The target is a bacterial glycosyltransferase 2-like domain-containing protein.

Target sequence: MSAPRVGLCLLTFNELEGCRRDVPLLPLKEFDEVFCVDGGSKDGTGDYLKSLGIPVHVQPRRGLAAAYVHAARMAKADALVVFFPKGTVPVSTVSDIRKALLAGPDLVAASRNMPGGRNEEDEGWPRPRKWFVQGLGLLLALLWRREGVYLTDVLHGIKGFRVEAFNRMKVEEEGHAVDLCMAARAYKLRVSRVEIPAVESPRFYGETHFKAVSAGSHLMAYLGREVLGLNPGCR

Starting minibinder sequence: QDFFDDLDEDDLYDPDFFENLFDNPTPDDLREIAREFLEFFALAANRPNVTPEDKRELAAWMIEFGDDFAELARRQ

In silico complex, binder last:
């Protein structure tokens, strides 16, 4: 059986400054294809990537789940490495994910919460976001893990996956919990998986602006629907 | 629909969307999250394939999580 072809997909939305830092350093030649799925950036992100010879596909629906679905649809490779060029995670992480995919696993999670990884909360106390993500990881494993690796960072977007395995997960384009969905579905479908460490640094530009508690309740509501079999694509 | 009222459309594109959870949490926020976790863990703990080690890991996390939130509330 021949080695899988591995593509690199950049997921972007108004990340021009991150792209300027990361994209020149990305090891693009290691990949059998490189393309971008863009959320409809208005800050010049798309034009910049095109100027570097990277095809840019604007996702047809809004949201992060739609970006993943469109990336899988556009892929010609057997597997994708998904990377968010935000200047917060070393570009070498894409090489590590590619190597892990070539070793056989269908899903490679880049975890900030495992040995060798780094979470931005690790410098402080208390660490409620890390605890919440760890709690979700434990919960998903208790609910649906029957074998294989515990996923310690179920909300991190940087990952690698076989396109066929992703398609079996039946991620909804309109969904709002894609990373949690992929982790839960990986357990339920027995998708082979490994984790590799990811080192996260604080954002060097822009602001993060999420409403903390309502976002958490959204995730818990999604989980409740998944438990009850009320989310599309799940049995 | 109410679950989405607090979300900006641009938030849905941020790959680190959930990394900003708990910015400036209140004690009531922490109690609500803990209650939701306890409800789900009660469901999970009754699954036939849960091992004693799984239960111990869950208990350790619950203790550490609770200690962190209790200390945070005391500092307010």
């Amino acid at each position: 059986m021949s080695a899988p072809r591995v593509g690199l997909c950049l997921l972007t939305f108004n990340e021009l400054e991150g792209c300027r830092r990361d994209v020149p350093l990305l090891p693009l030649k290691e990949f059998d294809e490189v393309f971008c799925v863009d959320g409809g950036s208005k800050d010049g992100t798309g034009d910049y990537l095109k100027s570097l010879g990277i095809p840019v596909h604007v996702q047809p629906r809004r949201g992060l789940a739609a970006a993943y679905v469109h990336a899988a649809r556009m892929a010609k490779a057997d597997a994708l490495v998904v990377f968010f060029p935000k200047g917060t995670v070393p570009v070498s992480t894409v090489s590590d994910i590619r190597k892990a995919l070539l070793a056989g696993p269908d899903l490679v999670a880049a975890s900030r919460n495992m040995p060798g990884g780094r979470n931005e909360e690790d410098e402080g106390w208390p660490r409620p976001r890390k605890w919440f993500v760890q709690g979700l990881g434990l919960l998903l494993a208790l609910l649906w893990r029957r074998e294989g690796v515990y996923l310690t960072d179920v909300l991190h977007g940087i990952k690698g996956f076989r396109v066929e395995a992703f398609n079996r997960m039946k991620v909804e384009e309109e969904g709002h919990a894609v990373d949690l969905c992929m982790a839960a579905r990986a357990y339920k479908l027995r998708v082979s998986r490994v984790e590799i460490p990811a080192v996260e640094s604080p954002r060097f530009y822009g602001e993060t602006h999420f409403k903390a508690v309502s976002a958490g309740s959204h995730l818990m509501a999604y989980l409740g629907r998944e438990v009850l079999g009320l989310n599309p694509g799940c049995r | 629909q109410d679950f989405f009222d607090d979300l900006d459309e641009d938030d849905l594109y941020d790959p680190d969307f959930f990394e900003n959870l708990f910015d400036n949490p209140t004690p009531d926020d922490l109690r609500e999250i803990a209650r939701e976790f306890l409800e789900f863990f009660a469901l999970a703990a009754n699954r036939p394939n849960v091992t004693p080690e799984d239960k111990r890991e869950l208990a350790a996390w619950m203790i550490e999580f609770g200690d962190d939130f209790a200390e945070l509330a005391r500092r307010q």

All structures and effects on binding here are computed rather than measured, and reflect how a structure prediction model judges the interface.

What happens when the binder takes the mutation D11V?

Result: It scores about level with the parent, meaning the best design so far, here the starting one. Valine rests against the target's F210 just as aspartate does, suggesting that this contact needs no charge. The pose shifts, and the binder loses a hydrogen bond to target T208 and a salt bridge to target R145. The mutation is not kept.

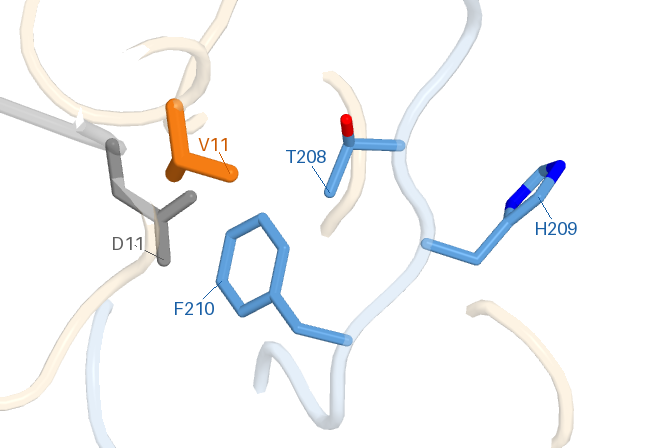
D11V, with the old side chain in gray, the new one in orange, and target residues T208, H209 and F210 in blue. Each close-up shows one of several predicted models, with close polar atoms joined by dashes; a bond that most other predictions lack is treated as absent in the text.

How do D29A, F37R and E64L fare together?

Result: This variant is predicted to bind far worse and is dropped. The model cannot place it reliably. In the parent, binder D29 touches target V213, binder E64 pairs with target R127, and binder F37 sits among the target's F132, G135, L136 and M220. Burying a charged arginine in that greasy patch is a plausible cause, but the trial does not separate the mutations.

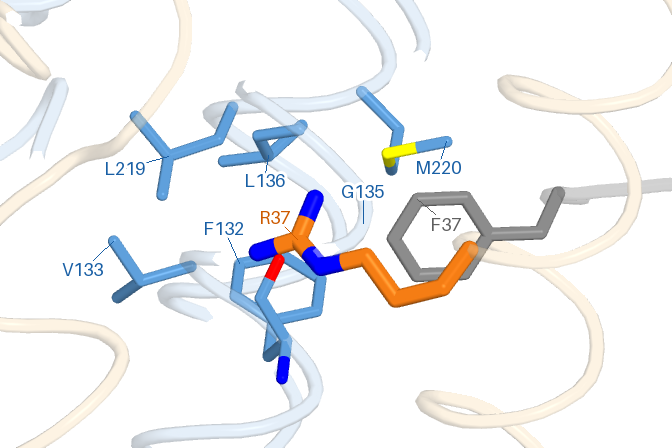
F37R, with the variant laid onto the earlier design's pose, among target F132, V133, G135, L136, L219 and M220.

What does F65Q do in helix 4?

Result: By the model, it makes the design less likely to bind, so the parent stays. Binder F65 lies against the target's W131, whereas the glutamine variant has no dependable pose. A polar amide is probably a poor substitute for an aromatic ring beside tryptophan.

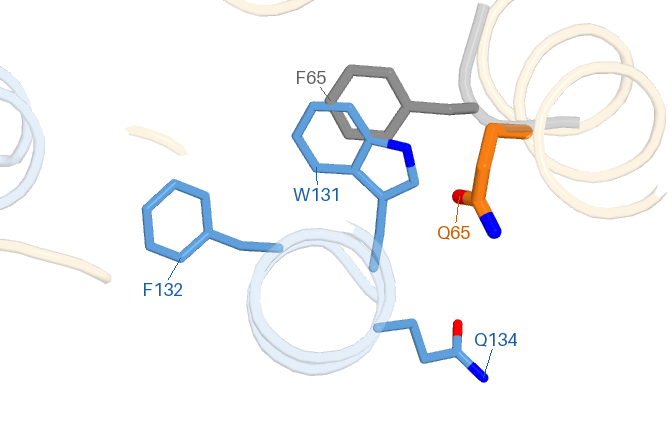
F65Q beside target W131, F132 and Q134.

What comes of the loop mutation D23N?

Result: Predicted binding is about unchanged, and the mutation is set aside. The salt bridge to target R129 becomes a hydrogen bond, so a neutral polar partner seems adequate. The pose also shifts, and binder L12, Y13 and F18 lose some packing.

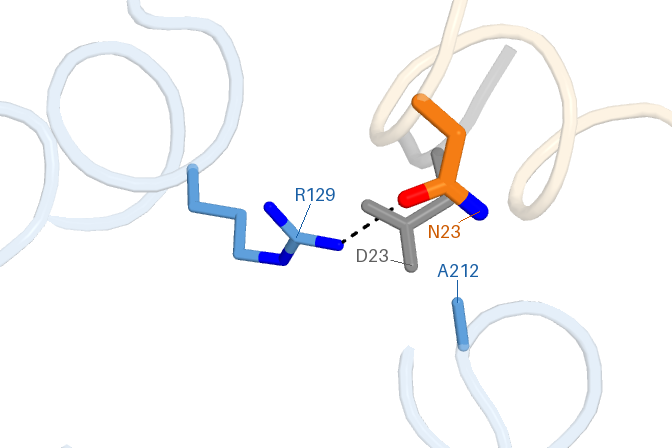
D23N near target R129 and A212.

What if D6E, E36L and L58T are combined?

Result: The combination scores about the same as the parent, which is retained. Binder position 6 loses its contact with target S214, leucine at 36 meets target M220 as glutamate does, and position 58 only grazes the target either way. Individual effects could be small or could cancel.

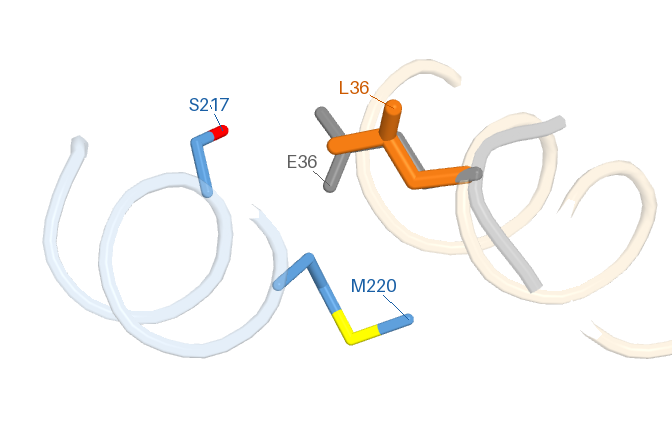
E36L with target S217 and M220.

How does F4P, near the binder's N terminus, compare?

Result: It is about as likely to bind as the parent, by the model, and is not adopted. The phenylalanine leans on target H176 and H218, while proline finds no lasting partner. This loop contact appears dispensable in the starting design.

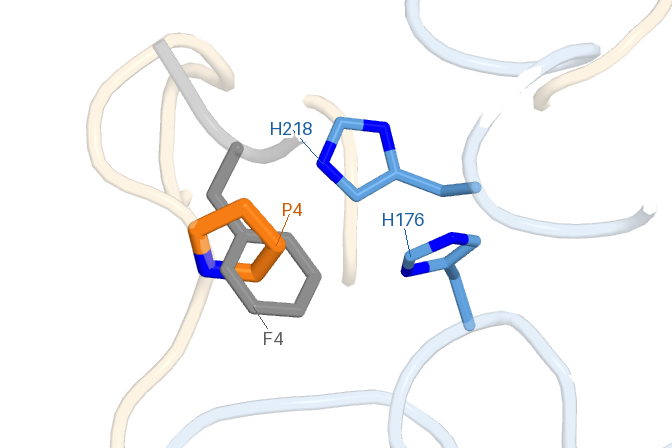
F4P with target H176 and H218.

What is the effect of A44Y in helix 3?

Result: The variant scores below the parent and is discarded. The small alanine fits against the target's L142 and L143, and with tyrosine the model finds no convincing arrangement. There may be too little room between the helices for a large ring.

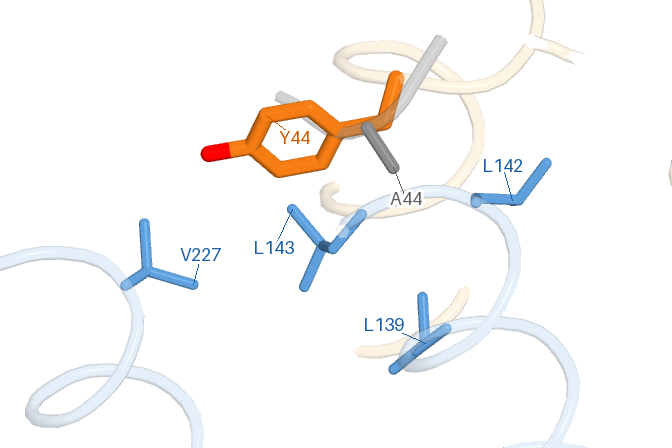
A44Y among target L139, L142, L143 and V227.

What follows from L12A in helix 1?

Result: The design is predicted to bind about equally well, and the parent stands. Binder L12 contacts target H176 and forms a backbone-to-backbone hydrogen bond with target L64. Alanine only brushes those residues, so a snug fit here seems optional.

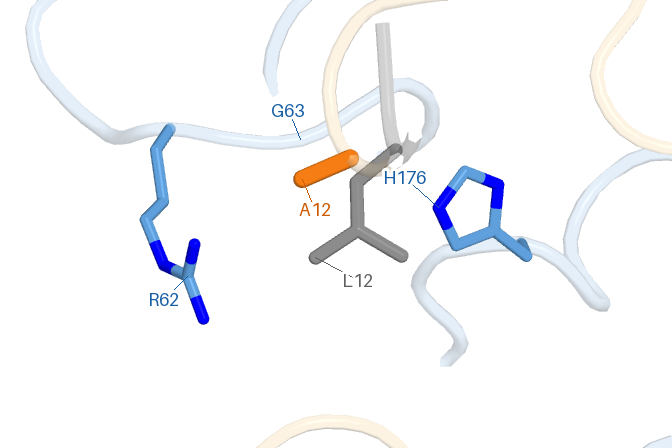
L12A near target R62, G63 and H176.

How does the charge reversal E57R fare in helix 4?

Result: It is predicted to bind far better and becomes the parent. Glutamate hardly reaches target L138, but arginine lies against both L138 and the target's Y150. Its longer chain and flat guanidinium group probably suit this leucine and aromatic ring. Elsewhere, binder W61 and R75 gain hydrogen bonds involving the backbone, with target W131 and W125 respectively. The gain comes even though the new arginine sits near the like-charged target R145, which loses its salt bridge to binder D54.

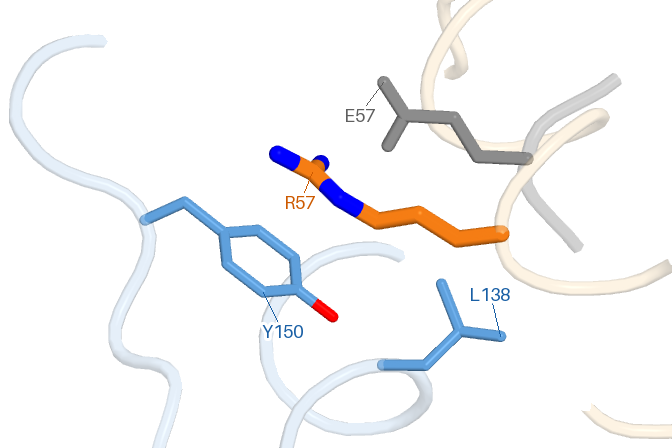
E57R beside target L138 and Y150.

What does E36M do in helix 3?

Result: This design scores below the new parent and is not kept. Both side chains touch target M220, so the local contact does not explain the drop. Farther off, binder D54 regains its salt bridge, while binder A34 loses its packing and W61 a hydrogen bond, both with target W131.

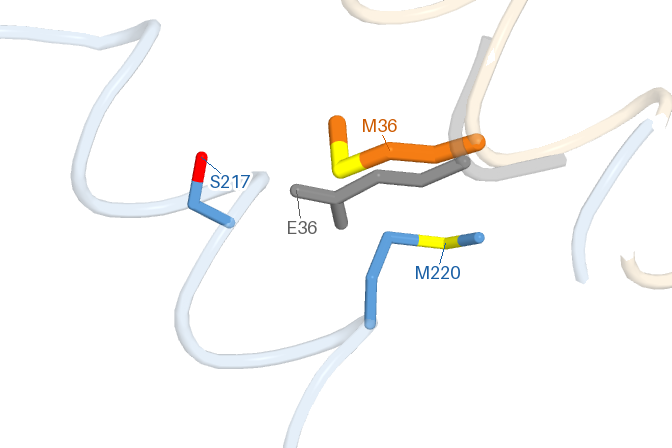
E36M with target S217 and M220.

What happens with F18I, D68E and L72I at once?

Result: Predicted binding hardly moves, and the parent is unchanged. Binder position 18 keeps target L155 but trades target H176 and L219 for V133. Glutamate at 68 preserves the hydrogen bond to the target's R127 backbone and lies along more of that loop, while isoleucine at 72 still meets target P126. Each swap conserves hydrophobicity or charge, which may be why the set is tolerated.

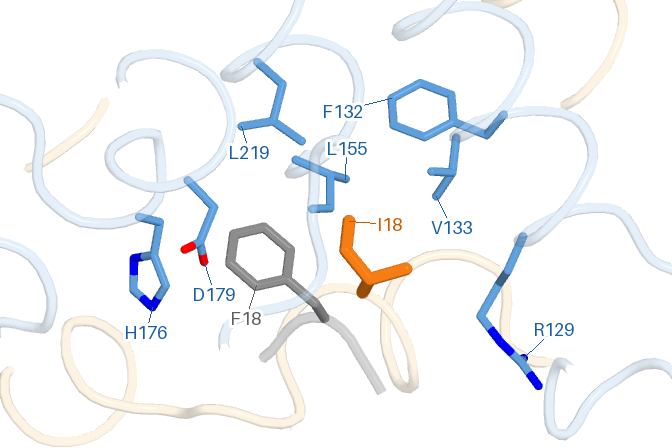
F18I among target R129, F132, V133, L155, H176, D179 and L219.

How does F65Y compare with the parent?

Result: The two score about alike, so phenylalanine stays. Tyrosine maintains the contact with target W131, although binder W61 and E64 lose some of theirs. Taken with F65Q, this suggests that the aromatic ring is what matters and that an added hydroxyl is acceptable.

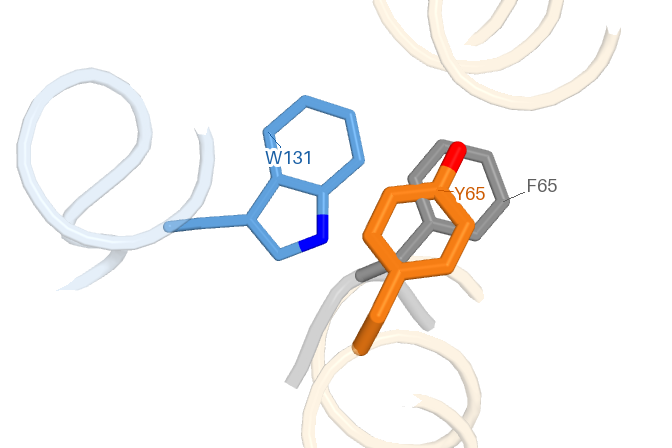
F65Y beside target W131.

What comes of D10E in helix 1?

Result: By the model, this variant is more likely to bind, and it is carried forward. Aspartate forms a salt bridge with target R62, whereas glutamate settles against target F13. Binder E9 also reaches F13, and binder D16 gains a salt bridge with target R112. The extra methylene may help the side chain cover the aromatic ring.

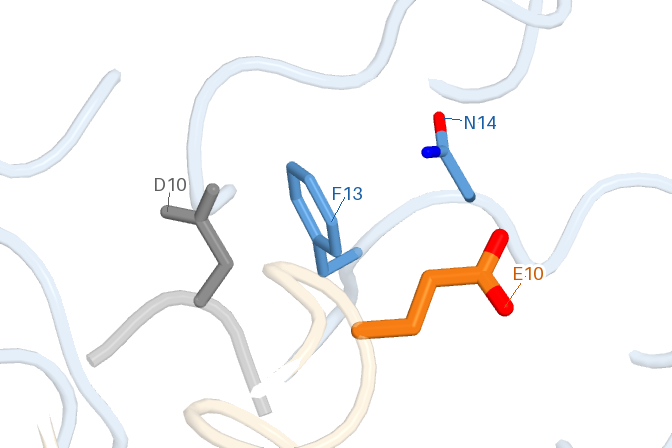
D10E, with the old binder laid onto the new pose, near target F13 and N14.

What does E36M do in the parent that carries D10E?

Result: It is again predicted to bind worse and is rejected. Here the glutamate hydrogen-bonds to target S217 and touches target M220, while methionine touches both without that bond. The lost bond may contribute, but it is not a full explanation: the earlier E36M trial had no such bond to lose, and leucine was tolerated alongside other mutations.

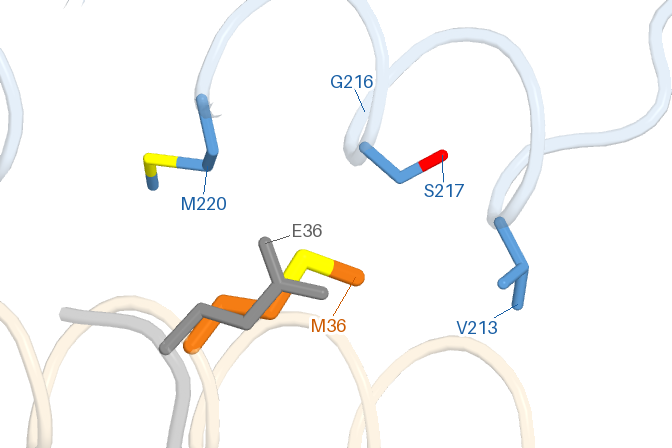
E36M among target V213, G216, S217 and M220.

What is the effect of the loop mutation L7D?

Result: It scores below the parent, and leucine is retained. Binder L7 only skims target K211, and aspartate makes no consistent contact. The pose shifts, with binder F3 leaving target A215 and H218 and binder F4 leaving target H176, while binder D16 comes near the like-charged target E15. Another charge in this acidic stretch may disturb how the whole loop sits.

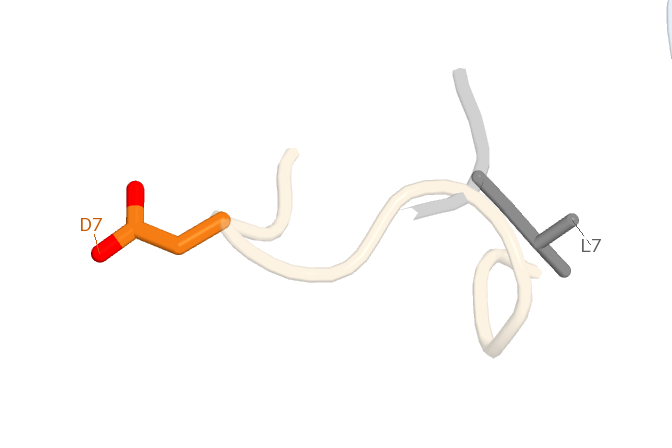
L7D, with the old binder laid onto the new pose and no target residue near enough to draw.

How do D6Q, N20R and L21A fare together?

Result: The set is predicted to bind better and becomes the parent. Binder position 6, previously without a stable partner, now meets target F210, as do binder F3 and L7. Position 20 moves from target T208 to Y205, another pairing of arginine with tyrosine. Alanine at 21 gives up leucine's packing against target A215 and makes only glancing contacts. Better coverage of the target's aromatic rings may explain the gain, but no single mutation can be credited.

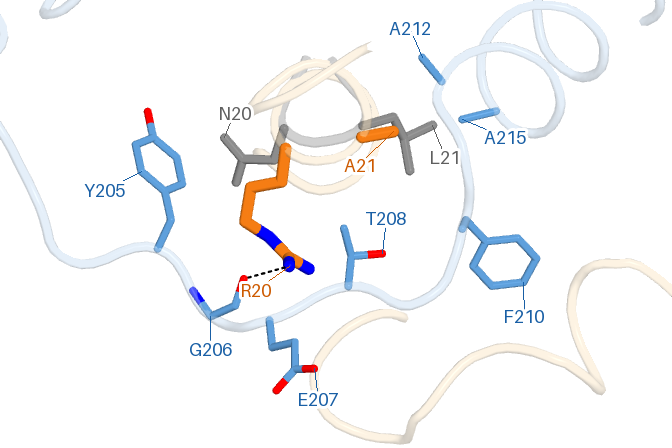
L21A and N20R with target Y205, G206, E207, T208, F210, A212 and A215.

What follows from L30F in helix 3?

Result: The variant scores on a par with the parent and is not kept. Phenylalanine holds leucine's contact with target W131 and adds target P128, so the larger ring seems to fit without bringing a predicted benefit.

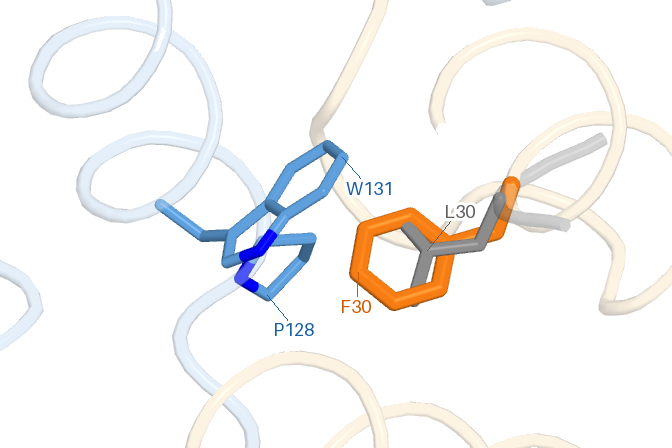
L30F beside target P128 and W131.

Which design is best overall?

It carries D6Q, D10E, N20R, L21A and E57R. Its interface is modelled with confidence, and it is predicted to bind far better than the starting design.

Final sequence: QDFFDQLDEEDLYDPDFFERAFDNPTPDDLREIAREFLEFFALAANRPNVTPEDKRRLAAWMIEFGDDFAELARRQ

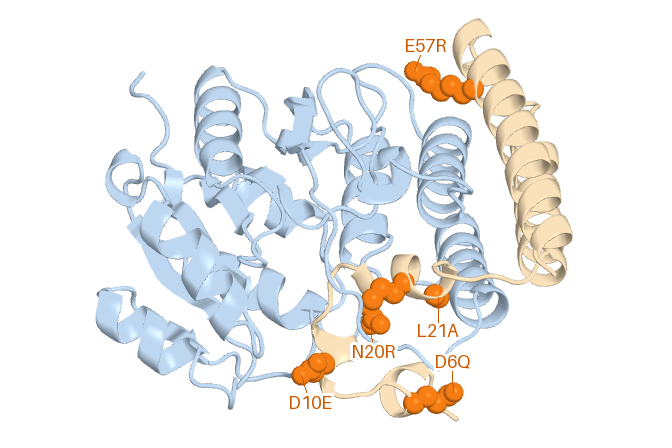
The whole final complex, with the target in pale blue, the binder in pale orange, and side chains that differ from the start as orange spheres.

What does this target want from a binder?

The predictions favor a hydrophobic face, built from binder I33, F37, F40 and F41, against the target helices bearing F132, L139 and M220. They favor a small residue at binder position 44 and an aromatic one at 65, which joins binder W61 against target W131. Binder Y13 also nestles by target F13 and G63, though no trial tests it.

Around this core, the predictions favor long polar side chains that reach the target's aromatic rings. Arginine at 57, against target Y150, is the clearest case, followed by glutamate at 10, against target F13. Glutamine at 6, arginine at 20 and alanine at 21 are supported only as a set.

They disfavor aspartate at binder position 7, methionine in place of glutamate at 36, tyrosine at 44 and glutamine at 65. A charge at 37 is probably best avoided too, although that evidence comes from a combined trial.